The target is a DNA alkylation repair protein from Bacillota.

Target sequence: MVFPEEGAEASSVEEAEASSEEGAKASPEEGAVASSGKEMASPRKETMEEVLLQGMIIGGCKVPVEEKLQLAAAFIPKIDCWPVCDNFCGELKIADTDQERVWEFIQPYLKSDQEYGLRFGVVMLLHYLNPGYADLAFAHFDRIRHEGYYVKMAVAWVLSMYYVNLPELTMEYLKKNELDDFTYNKALQKIIESLRVDQETKARIKTMKRNKKSFLS

Starting minibinder sequence: MRRRPPESREEQREDFLEFLRRFRELYKILEGLFGPDRARSRMRWQIRNQGEAFAPDIPEEDLEEYL

Computed backbone of the complex, before any changes:
């Protein structure tokens, strides 16, 4: 799997310039209240750091797989930015030991219409950079139509990691994919920027770009 | 953190560096709760995976100053 410590490290990430998009969600909260009586204040919003920490506690707790997945399902709706999303995906190392069960768990997220639910599903595919799951992952990429920038960049990033780890299978997909031009060109750009790809391959990848600017300008 | 997508490579780089600084502020808590190895592993993961995508022009060694 891709998120273990070090013998295997994952690599590149993304960026882009898209002019449309955004997906921020606020969760309501509130319950126990200050006794001042004067404060009809809005619920206190958790900081990114507090939400990051909650995800790390869930990932690190020693509970059976089903209980951890229940905690994950309750946590995922709180994800509203890429650092929380991506860090939590790295914390779910049960994907490496219980691959089939976690694969089943992420399927609804891979079909979500919520930007960070879908990004969660896509980034979790980094635990599945192997031939047994590659075609299934590619089929998900071809079906995703979400317009969110952070979804498209996750697809581009994860697809570039598929290329780095499974270059022959991924090259075949890159020649016959159904990705939108932005996501496709961004994935190629991430392959070109990878320190793990040789210069001959980078030159070949550059010839495959579609007729749009595909990188951060 | 910026809520809208970055509009340039510089903005993307800035978003990533801001995240690293905020994650480092969390680092003390992480060491106390989870030990230094796990905290370092997560910061290194961010540097290696997100840095290559968001700040490819910054050498990894310079990003490691955030550890």
């Amino acid at each position: 799997m891709v998120f273990p410590e070090e013998g295997a490290e994952a690599s590149s990430v993304e960026e882009a310039e898209a002019s449309s998009e955004e997906g921020a969600k606020a969760s309501p909260e509130e319950g126990a209240v200050a006794s001042s009586g004067k404060e009809m204040a809005s619920p206190r919003k958790e900081t990114m750091e507090e939400v990051l920490l909650q995800g790390m506690i869930i990932g690190g707790c020693k509970v059976p797989v089903e209980e951890k997945l229940q905690l994950a399902a309750a946590f995922i709706p709180k994800i509203d930015c890429w650092p929380v999303c991506d860090n939590f995906c790295g914390e779910l190392k049960i994907a490496d030991t219980d691959q089939e069960r976690v694969w089943e768990f992420i399927q609804p997220y891979l079909k979500s219409d919520q930007e960070y639910g879908l990004r969660f599903g896509v980034v979790m595919l980094l635990h599945y950079l192997n031939p047994g799951y590659a075609d299934l992952a590619f089929a998900h990429f071809d079906r995703i139509r979400h317009e969110g920038y952070y979804v498209k960049m996750a697809v581009a990033w994860v697809l570039s990691m598929y290329y780095v780890n499974l270059p022959e299978l991924t090259m075949e997909y890159l020649k016959k994919n159904e990705l939108d031009d932005f996501t496709y060109n961004k994935a190629l750009q991430k392959i070109i920027e990878s320190l793990r790809v040789d210069q001959e391959t980078k030159a070949r990848i550059k010839t495959m770009k579609r007729n749009k600017k595909s990188f951060l300008s | 953190m910026r809520r809208r997508p970055p509009e340039s490579r510089e903005e993307q780089r800035e978003d990533f560096l801001e995240f690293l600084r905020r994650f480092r502020e969390l680092y003390k808590i992480l060491e106390g709760l989870f030990g230094p190895d796990r905290a370092r592993s997560r910061m290194r993961w961010q540097i290696r995976n997100q840095g290559e995508a968001f700040a490819p022009d910054i050498p990894e060694e310079d990003l490691e100053e955030y550890l």

Every structure and effect on binding described here is a model's prediction, plausible perhaps, but not measured.

## Design 1: A53R

Binder A53, on helix 2, only grazes the target's K190. Does A53R compromise binding? Yes, predicted binding suffers, and the starting sequence remains the parent. The variant cannot be placed on the target with confidence, so there are no reliable contacts to explain why.

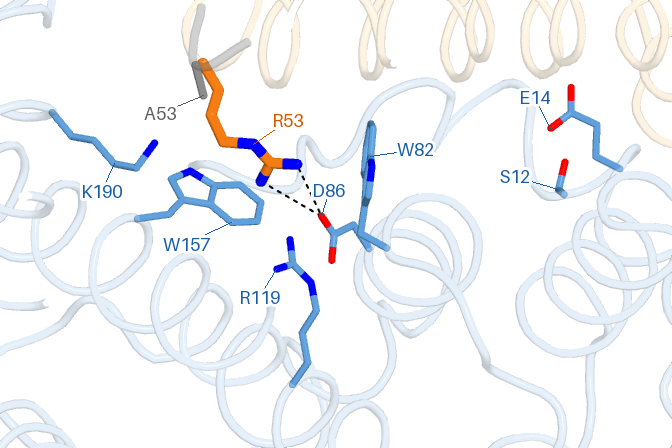
A53R, with the old side chain in gray, the new one in orange and target residues, including W82, W157 and K190, in blue. These views use one predicted model apiece and draw its polar contacts as dashes; a bond that most other predictions lack is treated as absent in the text.

## Design 2: Q50D

Also on helix 2, Q50 rests against target W82 and hydrogen bonds to target D86. How does Q50D look for binding? Promising: predicted binding improves, and this becomes the parent.

D50 touches both residues, putting its negative charge beside that of D86, which would normally be unfavorable. The binder also shifts, bringing its F16 onto target W82, its N49 onto target W157 and its E52 into a hydrogen bond with target S194. The benefit may come from this wider rearrangement.

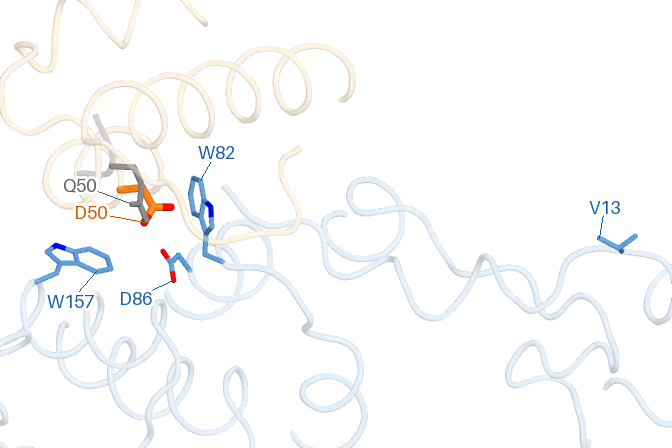
Q50D with target W82, D86 and W157.

## Design 3: M1L

M1, in the binder's opening loop, lies against target W82 and P83. With M1L, would the binder hold on more firmly? No, less firmly, the model suggests, so methionine stays. Leucine keeps both partners and adds target M48 as the pose shifts. Those contacts do not explain the loss.

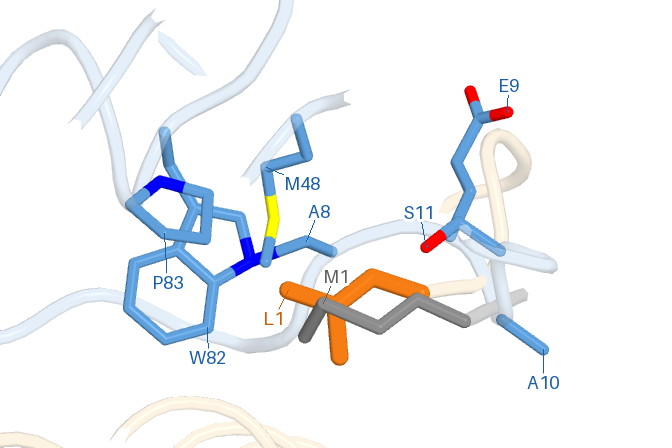
M1L with target M48, W82 and P83.

## Design 4: M1R

Does M1R, which puts a charge where methionine meets target W82 and P83, weaken binding? It does in the prediction, and the parent stands.

Arginine finds no lasting partner. The binder moves, its R38 and W45 gain contacts, and its F23 leaves target M56. Since leucine also fell short, methionine's flexible, unbranched, nonpolar chain may suit this spot better than either replacement.

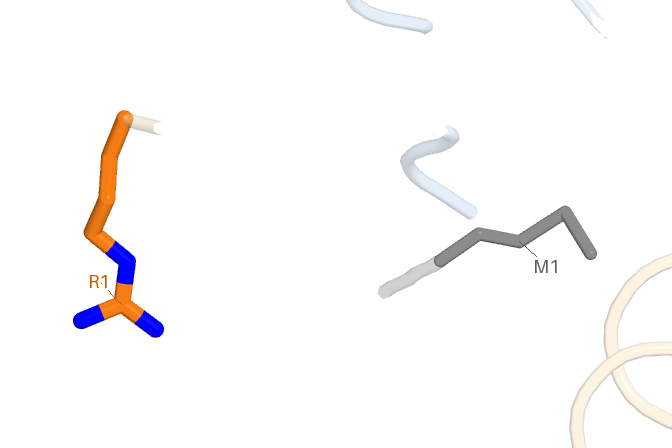
M1R, with the old binder overlaid on the new pose and no target residue near enough to draw.

## Design 5: R22L

On helix 1, R22 touches target M48 and forms a salt bridge with target E49. What does R22L do for binding? A great deal: predicted binding improves sharply, making this the new parent.

Leucine sits against target E49 and L52. In the adjusted pose, binder F19 reaches target N87, while binder Y27 meets target M56 and hydrogen bonds to E91, though some contacts elsewhere disappear. Nonpolar packing beside L52, with the repositioning it allows, is probably worth more than the salt bridge.

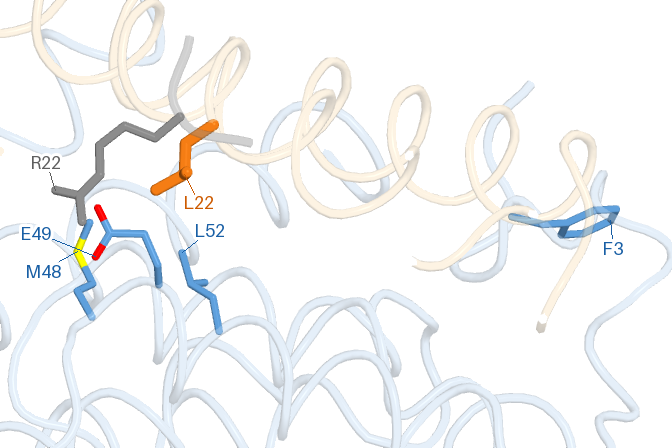
R22L with target M48, E49 and L52.

## Design 6: F23R

Next door, binder F23 leans on target M56. Would F23R give a firmer hold? No, the predicted hold is far weaker, and phenylalanine is kept.

Arginine still touches M56, and adds a hydrogen bond to target N87 and a salt bridge to target E91. However, binder R38 loses its own bridge to E91, and binder R42 loses its bond to the N87 backbone. The newcomer seems to compete for partners that other arginines already serve.

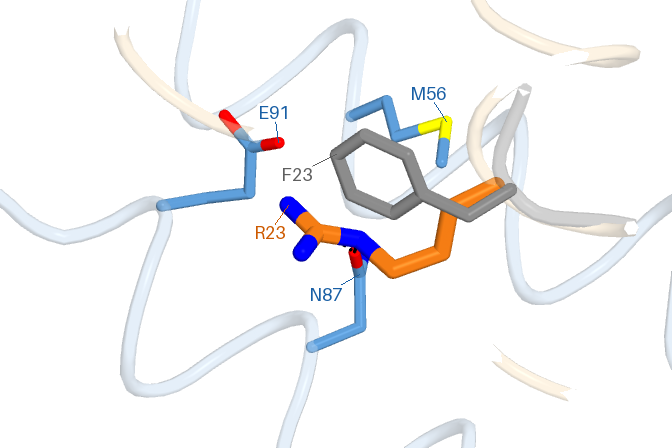
F23R with target M56, N87 and E91.

## Design 7: D37L and P56I

Binder D37, on helix 2, has no consistent target contact, while P56, in the following loop, touches target E193. Do D37L and P56I together compromise binding? Yes, severely, by the model's estimate, and neither is kept. No trustworthy pose emerges. Losing proline's rigidity could matter, but the two effects cannot be separated.

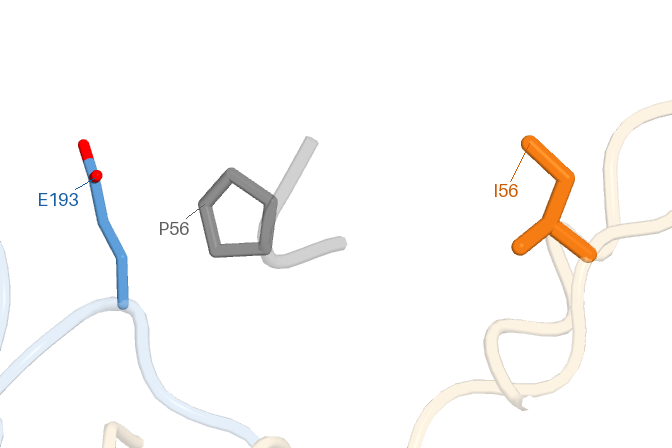
P56I with target E193, the variant overlaid on the earlier design's pose.

## Design 8: E52H

E52, on helix 2, touches target M161, hydrogen bonds to S194 and pairs with the charge of R196. How does E52H look? Poor: modelled binding deteriorates greatly, so glutamate stays.

Histidine instead lies against and hydrogen bonds to target W82, with its backbone bonding to target K190. The binder shifts, and its F19, L30 and W45 lose touch with target N87, I57 and H127, respectively. Glutamate's reach and charge may help hold the parent's orientation.

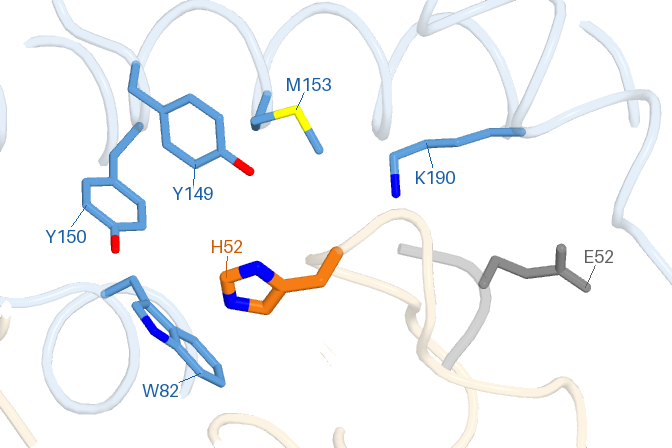
E52H with target W82, Y149, Y150 and K190, the old binder overlaid on the new pose.

## Design 9: R2Y and R44E

Neither R2 in the binder's opening loop nor R44 on helix 2 has a stable target partner. Given R2Y and R44E, would the binder grip more firmly? Yes, it is predicted to, and both replacements enter the parent.

Tyrosine covers target M48, W82 and P83, while binder M1 gives up M48 and P83. E44 makes no lasting contact. An aromatic ring on this nonpolar patch is an appealing explanation, although the charge reversal at position 44 could also contribute.

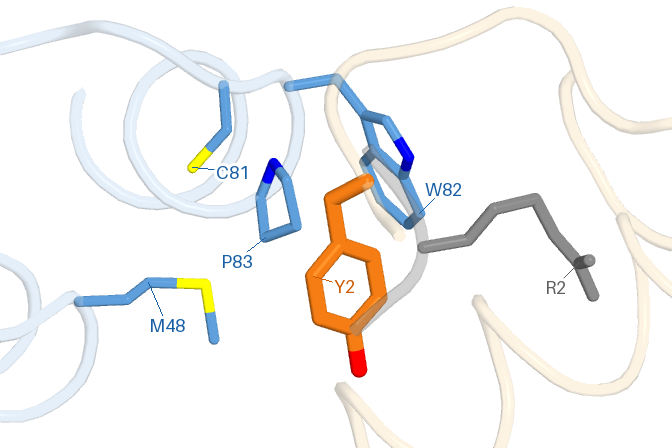
R2Y with target M48, C81, W82 and P83.

## Design 10: Y27F and D50V

Binder Y27, on helix 1, touches target M56 and hydrogen bonds to E91, while binder D50 sits against target D86. Do Y27F and D50V harm binding? Yes, computed binding falls steeply, and both are dropped.

Phenylalanine keeps M56 but lacks the hydroxyl for E91. Valine settles against target W82 and W157, and binder F16 loses W82. Either replacement could be responsible, and removing the like-charge pairing is evidently not enough to compensate.

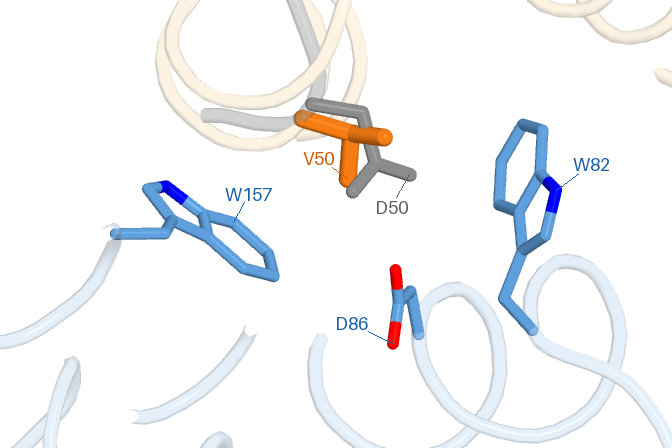
D50V with target W82, D86 and W157.

## Design 11: D50N and E52D

In this parent, binder D50 adjoins target D86 and binder E52 rests on target M161. How does the conservative pair D50N and E52D fare? Badly: predicted binding is much weaker, and the parent is unchanged.

Asparagine touches target W82 and D86, while the shortened D52 only brushes target W157 and M161. The pose moves, and binder R38 loses its salt bridge to target E91. The missing charge at 50, the shorter reach at 52, or both may be responsible.

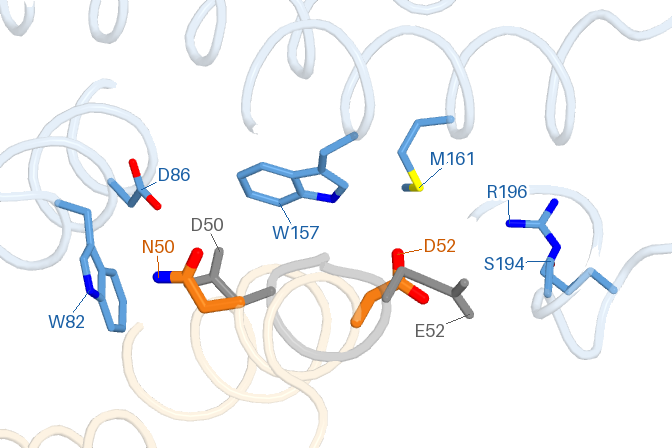
D50N and E52D with target W82, D86, W157 and M161.

## Design 12: L26V

On helix 1, L26 nestles among target L52, L53 and M56. Would L26V tighten the hold? No, it is expected to loosen it, so leucine remains.

Valine keeps those neighbors and adds target E49, but binder Y27 loses its hydrogen bond to target E91 and binder F19 leaves target N87. A shorter side chain that branches near the backbone may fill this patch less well, and valine is also less at home in a helix.

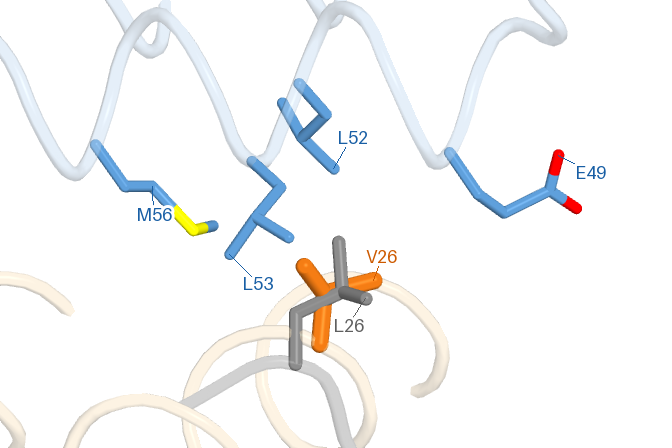
L26V with target E49, L52, L53 and M56.

## Design 13: Y2L

Binder Y2 spans target M48, W82 and P83. Does Y2L cost any binding? Yes, the prediction worsens, and tyrosine stays. Leucine retains M48 and P83 but misses W82. This suggests that the larger ring matters for reaching the tryptophan, and supports a role for R2Y in the earlier paired gain.

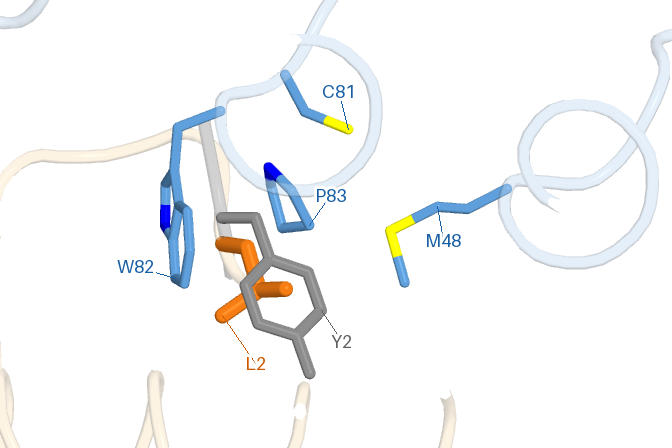
Y2L with target M48, C81, W82 and P83.

## Design 14: D50A

Binder D50 still faces the like charge of target D86. How does D50A look on its own? Very poor: modelled binding drops a long way, and aspartate is retained.

Alanine touches target W157 instead. Binder F16 leaves target W82, and binder R38 and R42 lose hydrogen bonds to the backbone of target G59 and N87, respectively. Aspartate may favor a better seating of the whole binder, which would also fit the glutamine, valine and asparagine results. Its own contacts do not reveal how.

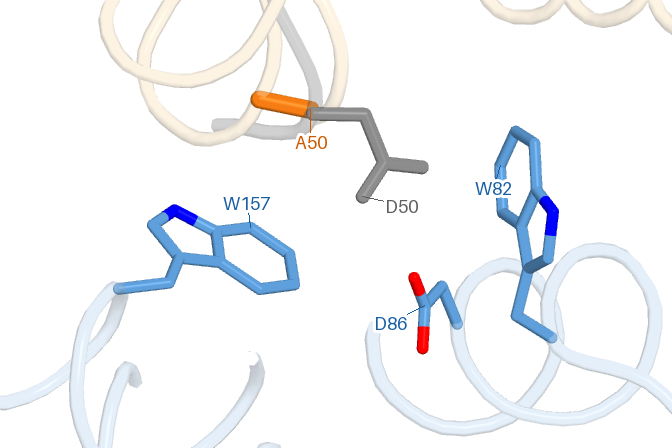
D50A with target W82, D86 and W157.

## Design 15: Y27A and R42S

Binder Y27 links target M56 and E91. R42, on helix 2, hydrogen bonds to target N87, lies along G90 and K93, and forms a salt bridge with E91. With Y27A and R42S, would the binder cling more tightly? No, far less tightly, according to the model, and neither is carried forward.

Alanine scarcely reaches M56, and serine manages only a hydrogen bond to E91. Binder L22 also loses target L52. New contacts farther along helix 1 apparently cannot make up for the trimmed side chains, though each replacement's share is unknown.

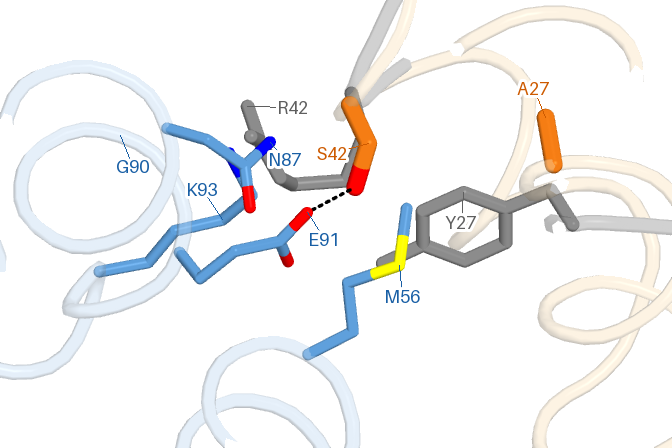
Y27A and R42S with target M56, N87, G90, E91 and K93.

## Design 16: R3K and Q46H

R3, in the binder's opening loop, forms a salt bridge with target D80, while Q46 on helix 2 skims target D86, N87 and G90. Do R3K and Q46H compromise binding? Yes, predicted binding declines, and the parent stands.

Lysine preserves the bridge. Histidine hydrogen bonds to N87, but binder R42 and F19 lose their contacts with that residue. Competition for N87 is a plausible cause, although a cost from R3K cannot be excluded.

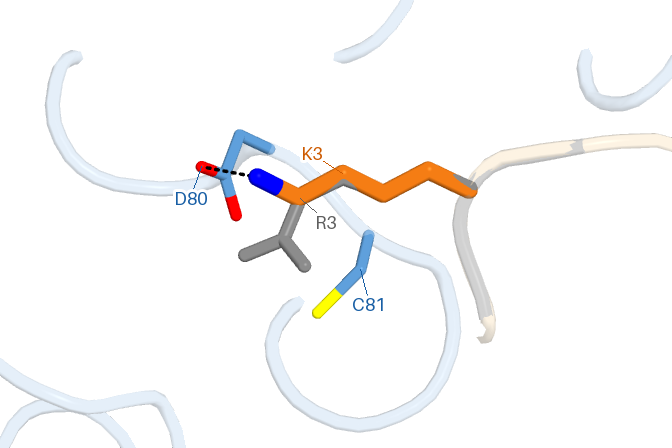
R3K with target D80 and C81.

## What this target wants

The best overall is design 9, which carries R2Y, R22L, R44E and Q50D. It has a confidently modelled interface and is predicted to bind far better than the start.

Final sequence: MYRRPPESREEQREDFLEFLRLFRELYKILEGLFGPDRARSRMEWQIRNDGEAFAPDIPEEDLEEYL

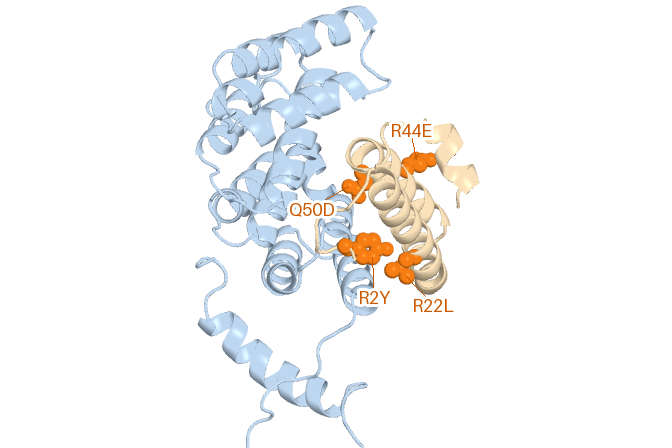
The whole final complex, with the target in pale blue, the binder in pale orange and the side chains of R2Y, R22L, R44E and Q50D as orange spheres.

The predictions favor substantial nonpolar side chains along binder helix 1, where L22, F23, L26, Y27 and L30 cover the target's L52, L53, M56 and I57. They also favor aromatic rings around target W82, supplied by binder Y2, F16, F19 and F54. Of these rings, only Y2 is tested directly, and it outperforms leucine.

Around target N87 and E91, the preferred designs keep a polar network built from binder Y27, R38 and R42. Farther along helix 2, they keep glutamate at 52 and aspartate at 50, despite the latter's closeness to target D86.

The predictions argue against shortening binder L26, trimming Y27 and R42 together, putting arginine at 1, 23 or 53, and adding polar groups that compete for occupied target partners. A new hydrogen bond or the removal of a like-charge pair can look attractive locally, yet come with weaker predicted binding when contacts elsewhere give way.